Tuning a minibinder against the LexA repressor

The target was the LexA repressor from the Terrabacteria group, possibly a single domain of it.

Target sequence: MGQEESEQVPVAESNVTFIPVVGSIAAGSPILAEENIEDYFPVTNDFLKSSKDVFILKVKGDSMVNAGILDKDYIIIRTQDTAMNGEIVAVLLENEATVKRFFKKANSIKLMPENDFMEPIEVKDAKIIGKVIGVIRKYFQDK

Starting minibinder: MKKLKVLDRKDSPKGFAIFRAEDEDGNIYDIVLFKEVLEDPDARLELPFKLNNEDGREAYSIYYKDGELYLEKI

Co-folded model of the target and the binder:
């Protein structure tokens, strides 16, 4: 009796990694729990060979516009729970992910938007969920 | 700007296509494009840019027109 070998996904899809796109983060659940994932974003395997344990957030709003991160961008985040000063991170605040520049002070954490019209957030503690490592953008070319 | 000859294309029911394409020098590229980019020759997909690119990849703008792929380093 021959063993049925599971066919690989079609050849083109076997060259593709699917990065989870995280939407809402339910209280108490892991970031990558199925209930938090709203979509998957395909990239070629060469794109990810040096970056594992990633997820994507779709940017809402313009809080990071001075860093070149625009509304509706997909930002690629490497999962980690620490950050160095000056890094752009995803942080969980009140069950909502937000993206800010991170600064650790002696007794507080300062989360800086990159937008001239927005104020920093200072907290005693912050749950870092990852570091932004890339931006993917779709747009129409005007002219 | 570089025109790539499409060697193979596999469409996914998830709204993207995977291309294998070749430049004039014979280099082979595997590229994912979304249906929105495939259906509008003015649409662009920019892959990855602006981040001290930890994976070392160059950033590209990619579009699809008349059955051909076009790739421009940015």
């Amino acid at each position: 009796m021959g063993q049925e070998e599971s066919e690989q996904v079609p050849v083109a899809e076997s060259n593709v990694t699917f990065i989870p796109v995280v939407g809402s983060i339910a209280a108490g659940s892991p970031i990558l729990a199925e209930e938090n994932i709203e979509d998957y974003f395909p990239v070629t395997n060469d794109f990810l060979k040096s970056s594992k344990d990633v997820f994507i957030l779709k940017v809402k709003g313009d809080s990071m516009v001075n860093a070149g991160i625009l509304d509706k961008d997909y930002i690629i985040i490497r999962t980690q729970d620490t950050a160095m000063n000056g890094e752009i991170v995803a942080v969980l605040l009140e069950n909502e992910a937000t993206v800010k520049r991170f600064f650790k002070k002696a007794n507080s954490i300062k989360l800086m938007p990159e937008n001239d019209f927005m104020e920093p957030i200072e907290v005693k503690d912050a749950k870092i969920i990852g570091k932004v490592i890339g931006v993917i953008r779709k747009y129409f070319q005007d002219k | 700007m570089k025109k790539l000859k499409v060697l193979d294309r596999k469409d996914s029911p998830k709204g993207f296509a995977i291309f294998r394409a070749e430049d004039e020098d014979g280099n082979i590229y595997d590229i994912v494009l979304f249906k929105e980019v495939l259906e509008d020759p003015d649409a662009r997909l920019e892959l990855p840019f602006k981040l001290n690119n930890e994976d070392g990849r160059e950033a590209y703008s990619i579009y699809y027109k008349d059955g051909e792929l076009y790739l421009e380093k940015i």

All structures and binding effects described here came from computation, not experiment.

The first round made the edit F49L/R57E, and predicted binding to the target was steady. In the binder's fourth strand, Phe49 had rested on target Val135, whereas the smaller leucine lay against target Phe47. Loop position 57 made no lasting contact with either charge. One hydrophobic contact seemed to have replaced another, and the starting design remained the running best.

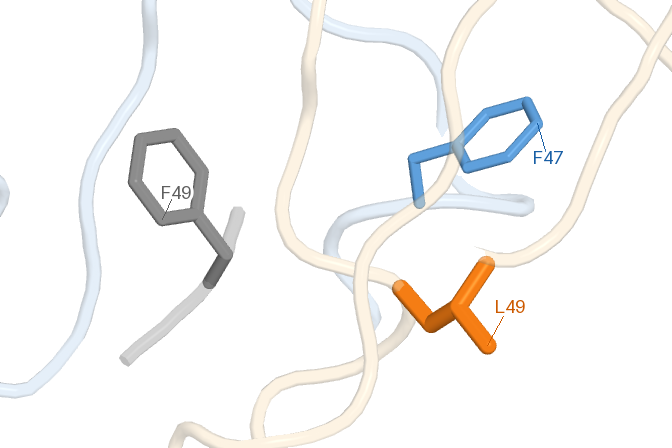
F49L near target Phe47, with the old binder laid onto the new pose, the old side chain gray, the new one orange and target residues blue. Only one of the repeated predictions is pictured each time, with dashes for its possible hydrogen bonds; the description keeps to bonds found in a majority of the models.

Binding was next evaluated for A43V/E54K, which was predicted to hurt it. Binder Ala43, in the fourth strand, had packed against target Phe140, and Glu54, in a loop, had formed a salt bridge with target Lys131. The variant could not be placed reliably. Branched valine may have crowded the ring, or the new lysine may have repelled the target's.

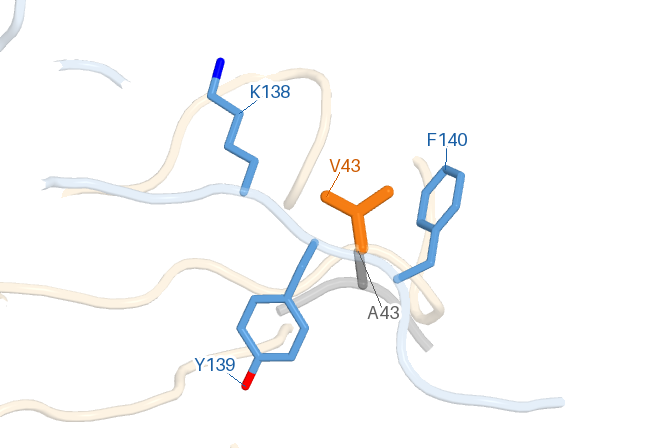
A43V with target Lys138, Tyr139 and Phe140.

K14N/L51Q gave a worse binder in the predictions, with no dependable structure for the complex. Both binder positions lay in loops. Lys14 had only grazed target Phe18, but Leu51 had covered target Ile133 and Val135. A polar amide is a poor partner for such aliphatic side chains, making glutamine the likelier, though unproven, cause.

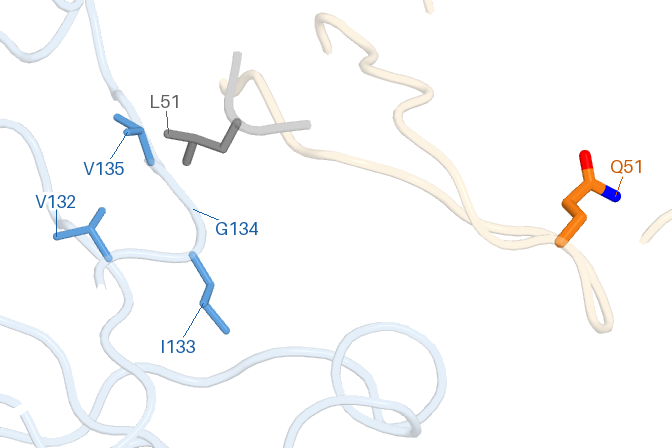
L51Q laid onto the earlier design's pose, with target Val132, Ile133, Gly134 and Val135.

With I18T in place, predicted binding fell. Ile18, in the binder's second strand, had leaned on target Glu13 and Val16. Threonine keeps the branched shape but is shorter and carries a hydroxyl. The loss of nonpolar surface may have mattered in this setting, although the new arrangement was too uncertain to show it.

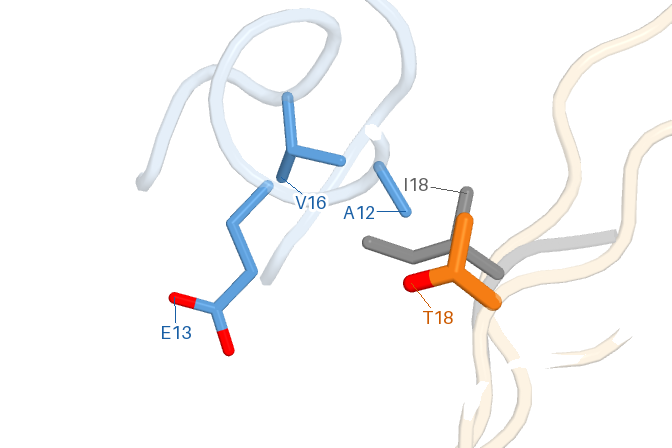
I18T laid onto the earlier design's pose, with target Ala12, Glu13 and Val16.

When I18E/R20Q was made, binding was also expected to be poorer, and no trustworthy pose emerged. The edit put a carboxylate where binder Ile18 had met target Glu13 and Val16, and removed the positive charge of Arg20, which had brushed target Asn15 from the same strand. Repulsion between the two glutamates was a plausible contributor.

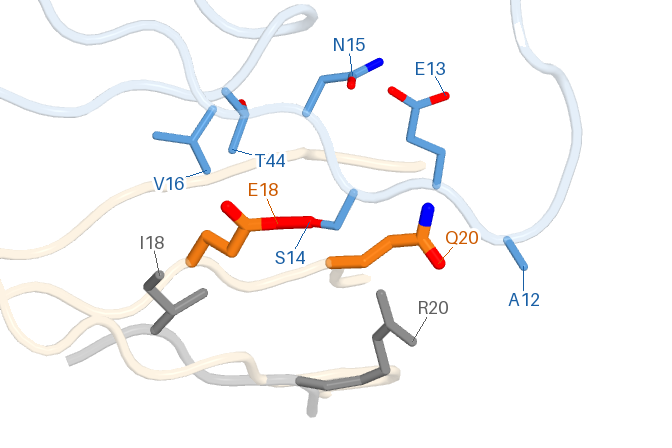
I18E/R20Q with target Ala12 through Val16 and Thr44.

What happened with R44L/F49L was that computed binding went down, leaving the pose unresolved. In the binder's fourth strand, Arg44 had made a main-chain hydrogen bond with target Tyr139, and Phe49 had contacted target Val135. Since F49L had been tolerated in the first round, suspicion fell on R44L, although leucine could in principle make the same backbone bond.

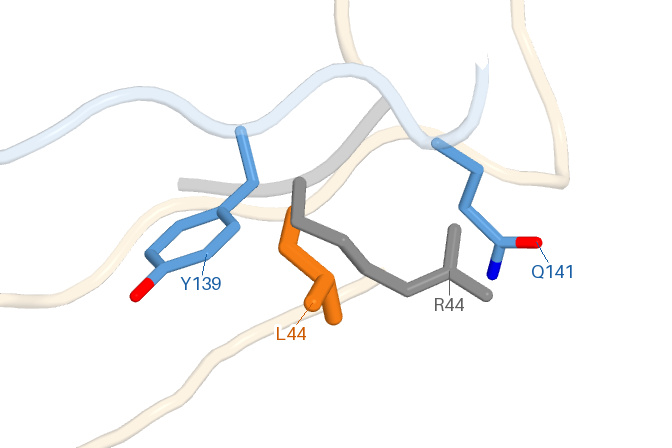
R44L with target Tyr139 and Gln141.

For E46A/D55E, predicted binding was about level, an uncertain result because the variant had no reliable pose. Binder Glu46, in the fourth strand, had paired its backbone with target Arg137 and both packed against and hydrogen-bonded to target Tyr139. Asp55, in a loop, had made no stable contact. The glutamate side chain thus appeared dispensable, but the edit was not kept.

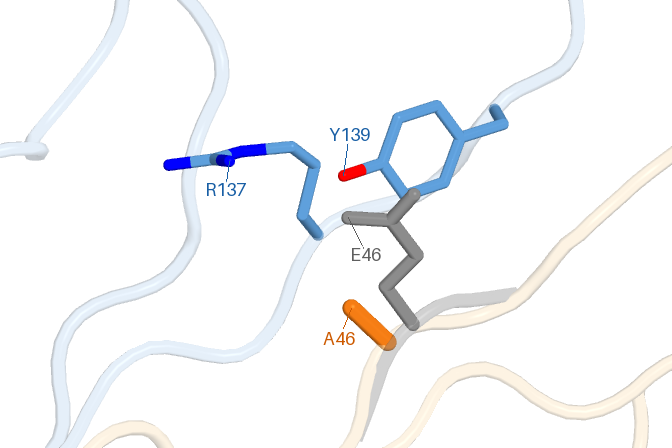
E46A with target Arg137 and Tyr139.

Evaluation of P13V/I18A indicated that it would hurt binding, and the complex could not be modelled with confidence. Binder Pro13 had sat in a loop without steady target contact. Alanine at 18 removed most of the side chain that had reached target Glu13 and Val16. Either lost packing or a loop freed from proline's constraint could have been responsible.

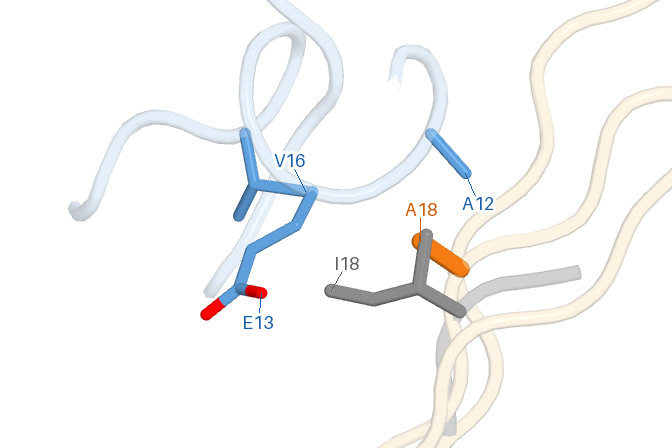
I18A with target Ala12, Glu13 and Val16.

E46F/R57S yielded a predicted worse binder, again without a credible pose. Binder Arg57 had not engaged the target, while Glu46 had lain by target Arg137 and Tyr139. An aromatic ring can stack with either residue, but it is bulky and rigid and may have fitted badly here. The starting design was still the running best.

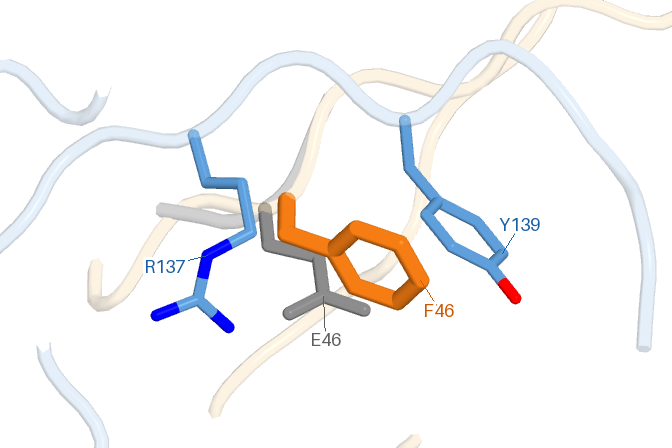
E46F with target Arg137 and Tyr139.

With F34I/R57H in place, modelled binding rose, and this variant became the running best. Phe34, in the binder's third strand, had packed on target Phe41 and Pro42. Isoleucine kept both and added target Lys138, while neighboring binder Val32 gained target Val43 and Thr44. His57 stayed clear of the target. A compact, strand-favoring residue at 34 may have let the surfaces settle together, though the two edits were not separated.

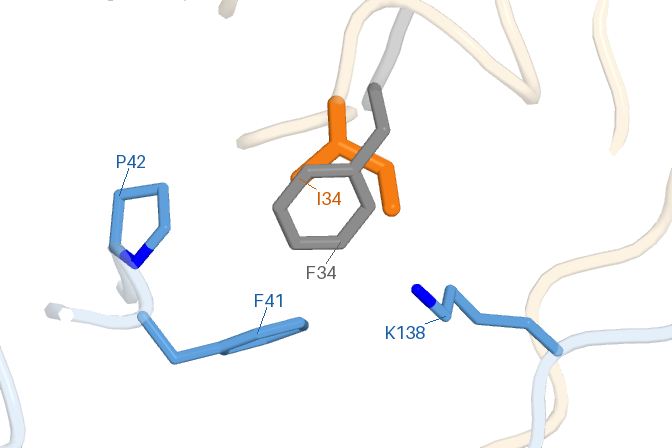
F34I with target Phe41, Pro42 and Lys138.

When F49H/L51R was made, binding was predicted to be poorer, and no convincing placement was found. In the running best, binder Phe49 had lightly touched target Phe47, and Leu51 had rested on target Ile133. Both replacements were more polar, and the cost of removing water from them, particularly from charged arginine, probably went unrepaid on this hydrophobic surface.

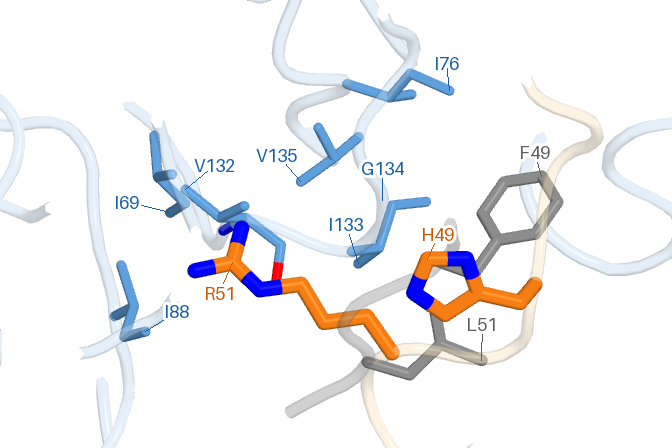
L51R/F49H laid onto the earlier design's pose, with target Ile69, Ile76, Ile88 and Val132 through Val135.

Under L45Y/N52D, computed binding went down and the pose became uncertain. Binder Leu45, in the fourth strand, had packed against target Phe41, whereas Asn52, in the following loop, had lacked a steady partner. Tyrosine may have been too large for the leucine's space, but the added negative charge could not be ruled out.

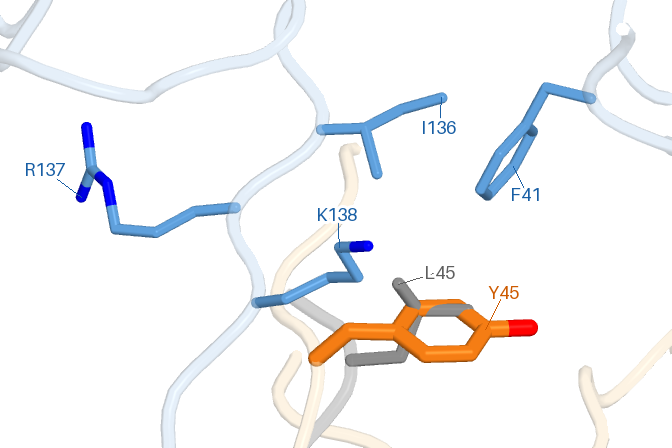
L45Y with target Phe41, Ile136, Arg137 and Lys138.

For P48M, predicted binding was higher, and the edit was carried forward. Pro48, in the binder's fourth strand, had made only glancing contact with target Val135. Methionine formed a backbone hydrogen bond with that valine and packed against both it and target Arg137. Proline has no amide hydrogen to donate, so replacing it probably extended the pairing between binder and target strands while also supplying a longer nonpolar side chain.

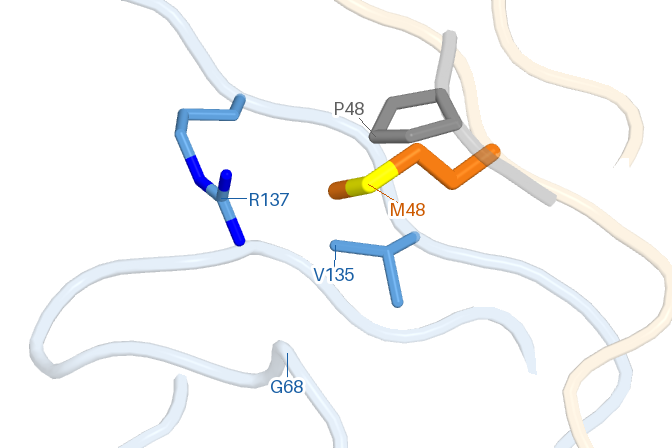
P48M with target Gly68, Val135 and Arg137.

Binding was then evaluated for R44S/L51M, which hurt it in the predictions. Binder Ser44 kept the backbone bond to target Tyr139 but lost arginine's packing on that residue and target Gln141. Met51 retained leucine's contacts with target Gly134 and Val135, reached target Ile69 and Ile133, and bonded to the Ile133 backbone. Those gains did not rescue the variant, perhaps because the long side chain at 44 mattered more, or because binder Glu36 lost its salt bridge to target Lys138.

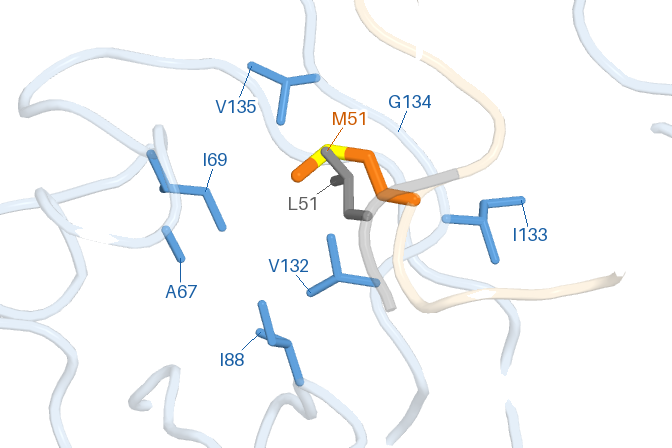
L51M with target Ala67, Ile69, Ile88 and Val132 through Val135.

L51S/N52S made a worse binder by prediction. In the running best, binder Leu51 had covered target Gly134 and Val135, and Asn52 now lay against target Glu87 and hydrogen-bonded to the backbones of target Ile88 and Val132. Neither serine held a steady contact. They were apparently too short to replace either the hydrophobic cover or the amide's bonds.

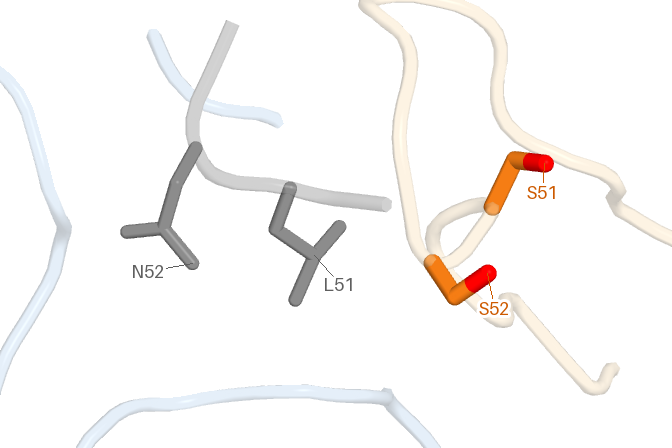
N52S/L51S, with the old binder laid onto the new pose and no target residue near enough to be drawn.

With H57R in place, predicted binding rose, so the running best regained its original arginine. Histidine in this binder loop had made no lasting contact, and the longer arginine just reached target Ala67. Other contacts came and went, and so faint a touch did not clearly explain the gain. The result did suggest that F34I had been the useful half of F34I/R57H.

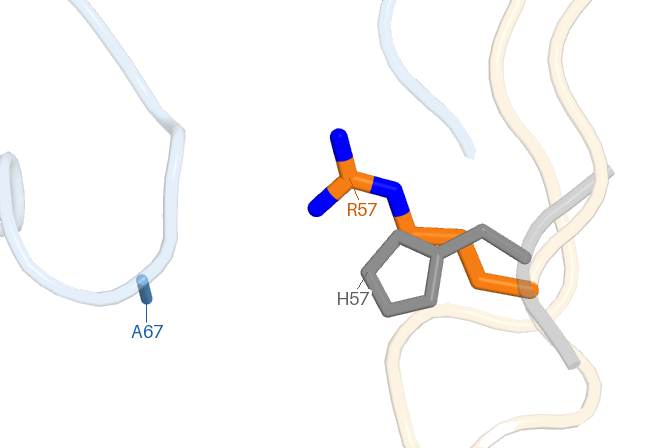
H57R with target Ala67.

When D8S/E46M was made, binding was expected to be better, and both edits were retained. Asp8, in the binder's first strand, had contacted target Val11 and bonded to its backbone, while serine had no steady partner. Binder Met46 gave up glutamate's salt bridge to target Arg137, kept the backbone bond, and packed on target Val135, Arg137 and Tyr139. Flexible methionine may have followed this surface in a way phenylalanine could not, although its effect was not isolated.

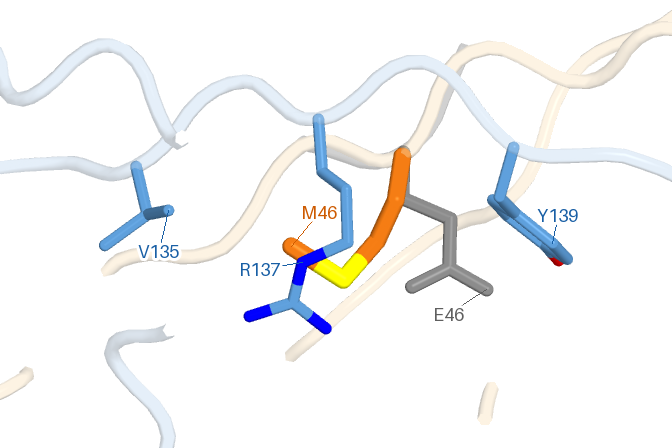
E46M with target Val135, Arg137 and Tyr139.

What happened with I18T/V32A was that computed binding went up, giving a new running best. Binder Ile18 had touched target Ala12, Glu13 and Val16, whereas threonine met target Val11. In the binder's third strand, Ala32 kept target Pro42 but released Thr44, which binder Asp30 picked up, and binder Ile31 gained target Phe47. The smaller pair may have allowed a closer fit. Because I18T alone had lowered predicted binding in the starting design, its effect apparently depended on V32A or on the intervening edits.

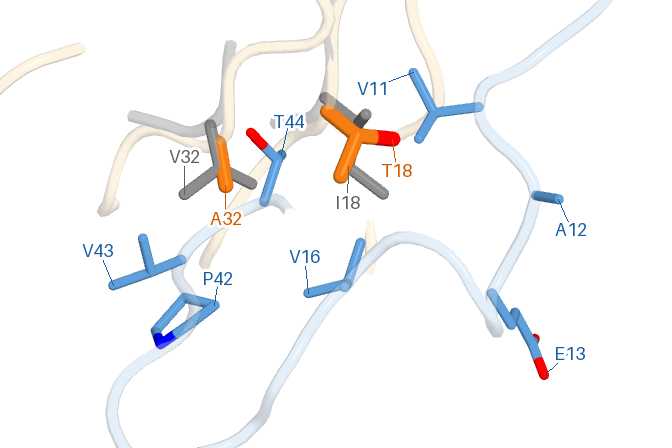
I18T/V32A with target Val11, Ala12, Glu13, Val16, Pro42, Val43 and Thr44.

That design was the best overall. It carried D8S/I18T/V32A/F34I/E46M/P48M, had a confidently modelled interface, and was predicted to bind far better than the start.

Final sequence: MKKLKVLSRKDSPKGFATFRAEDEDGNIYDIALIKEVLEDPDARLMLMFKLNNEDGREAYSIYYKDGELYLEKI

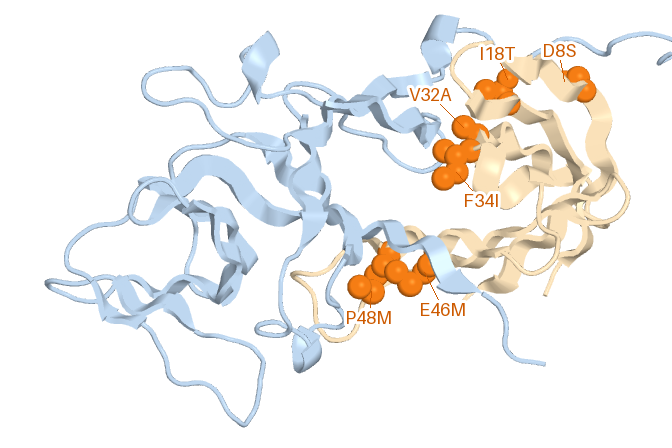
The final complex, with the target pale blue, the binder pale orange and side chains that differ from the start as orange spheres.

The predictions favored a binder that paired its backbone along the target's strand, with binder positions 42, 44, 46 and 48 bonded to target Gln141, Tyr139, Arg137 and Val135. Long, flexible side chains suited this edge: arginine at 44 and methionine at 46 and 48. Proline at 48 was best avoided, and variants with leucine or serine at 44, or phenylalanine at 46, fared worse, though always alongside another edit.

Around that pairing, the predictions favored fitted nonpolar contacts: binder Phe16, Ala32 and Ile34 around target Pro42, binder Ile31, Leu47 and Phe49 on target Phe47, and binder Ala43 on target Phe140. Leucine was preferred at binder position 51, over target Gly134 and Val135, since every variant replacing it was predicted to bind less well. Arginine was favored over histidine at 57, and threonine at 18 was favored only in combination with other edits. The paired edits also cautioned against extra bulk at binder positions 43 and 45, polar residues at 49 and 51, and like charges facing target Glu13 or Lys131.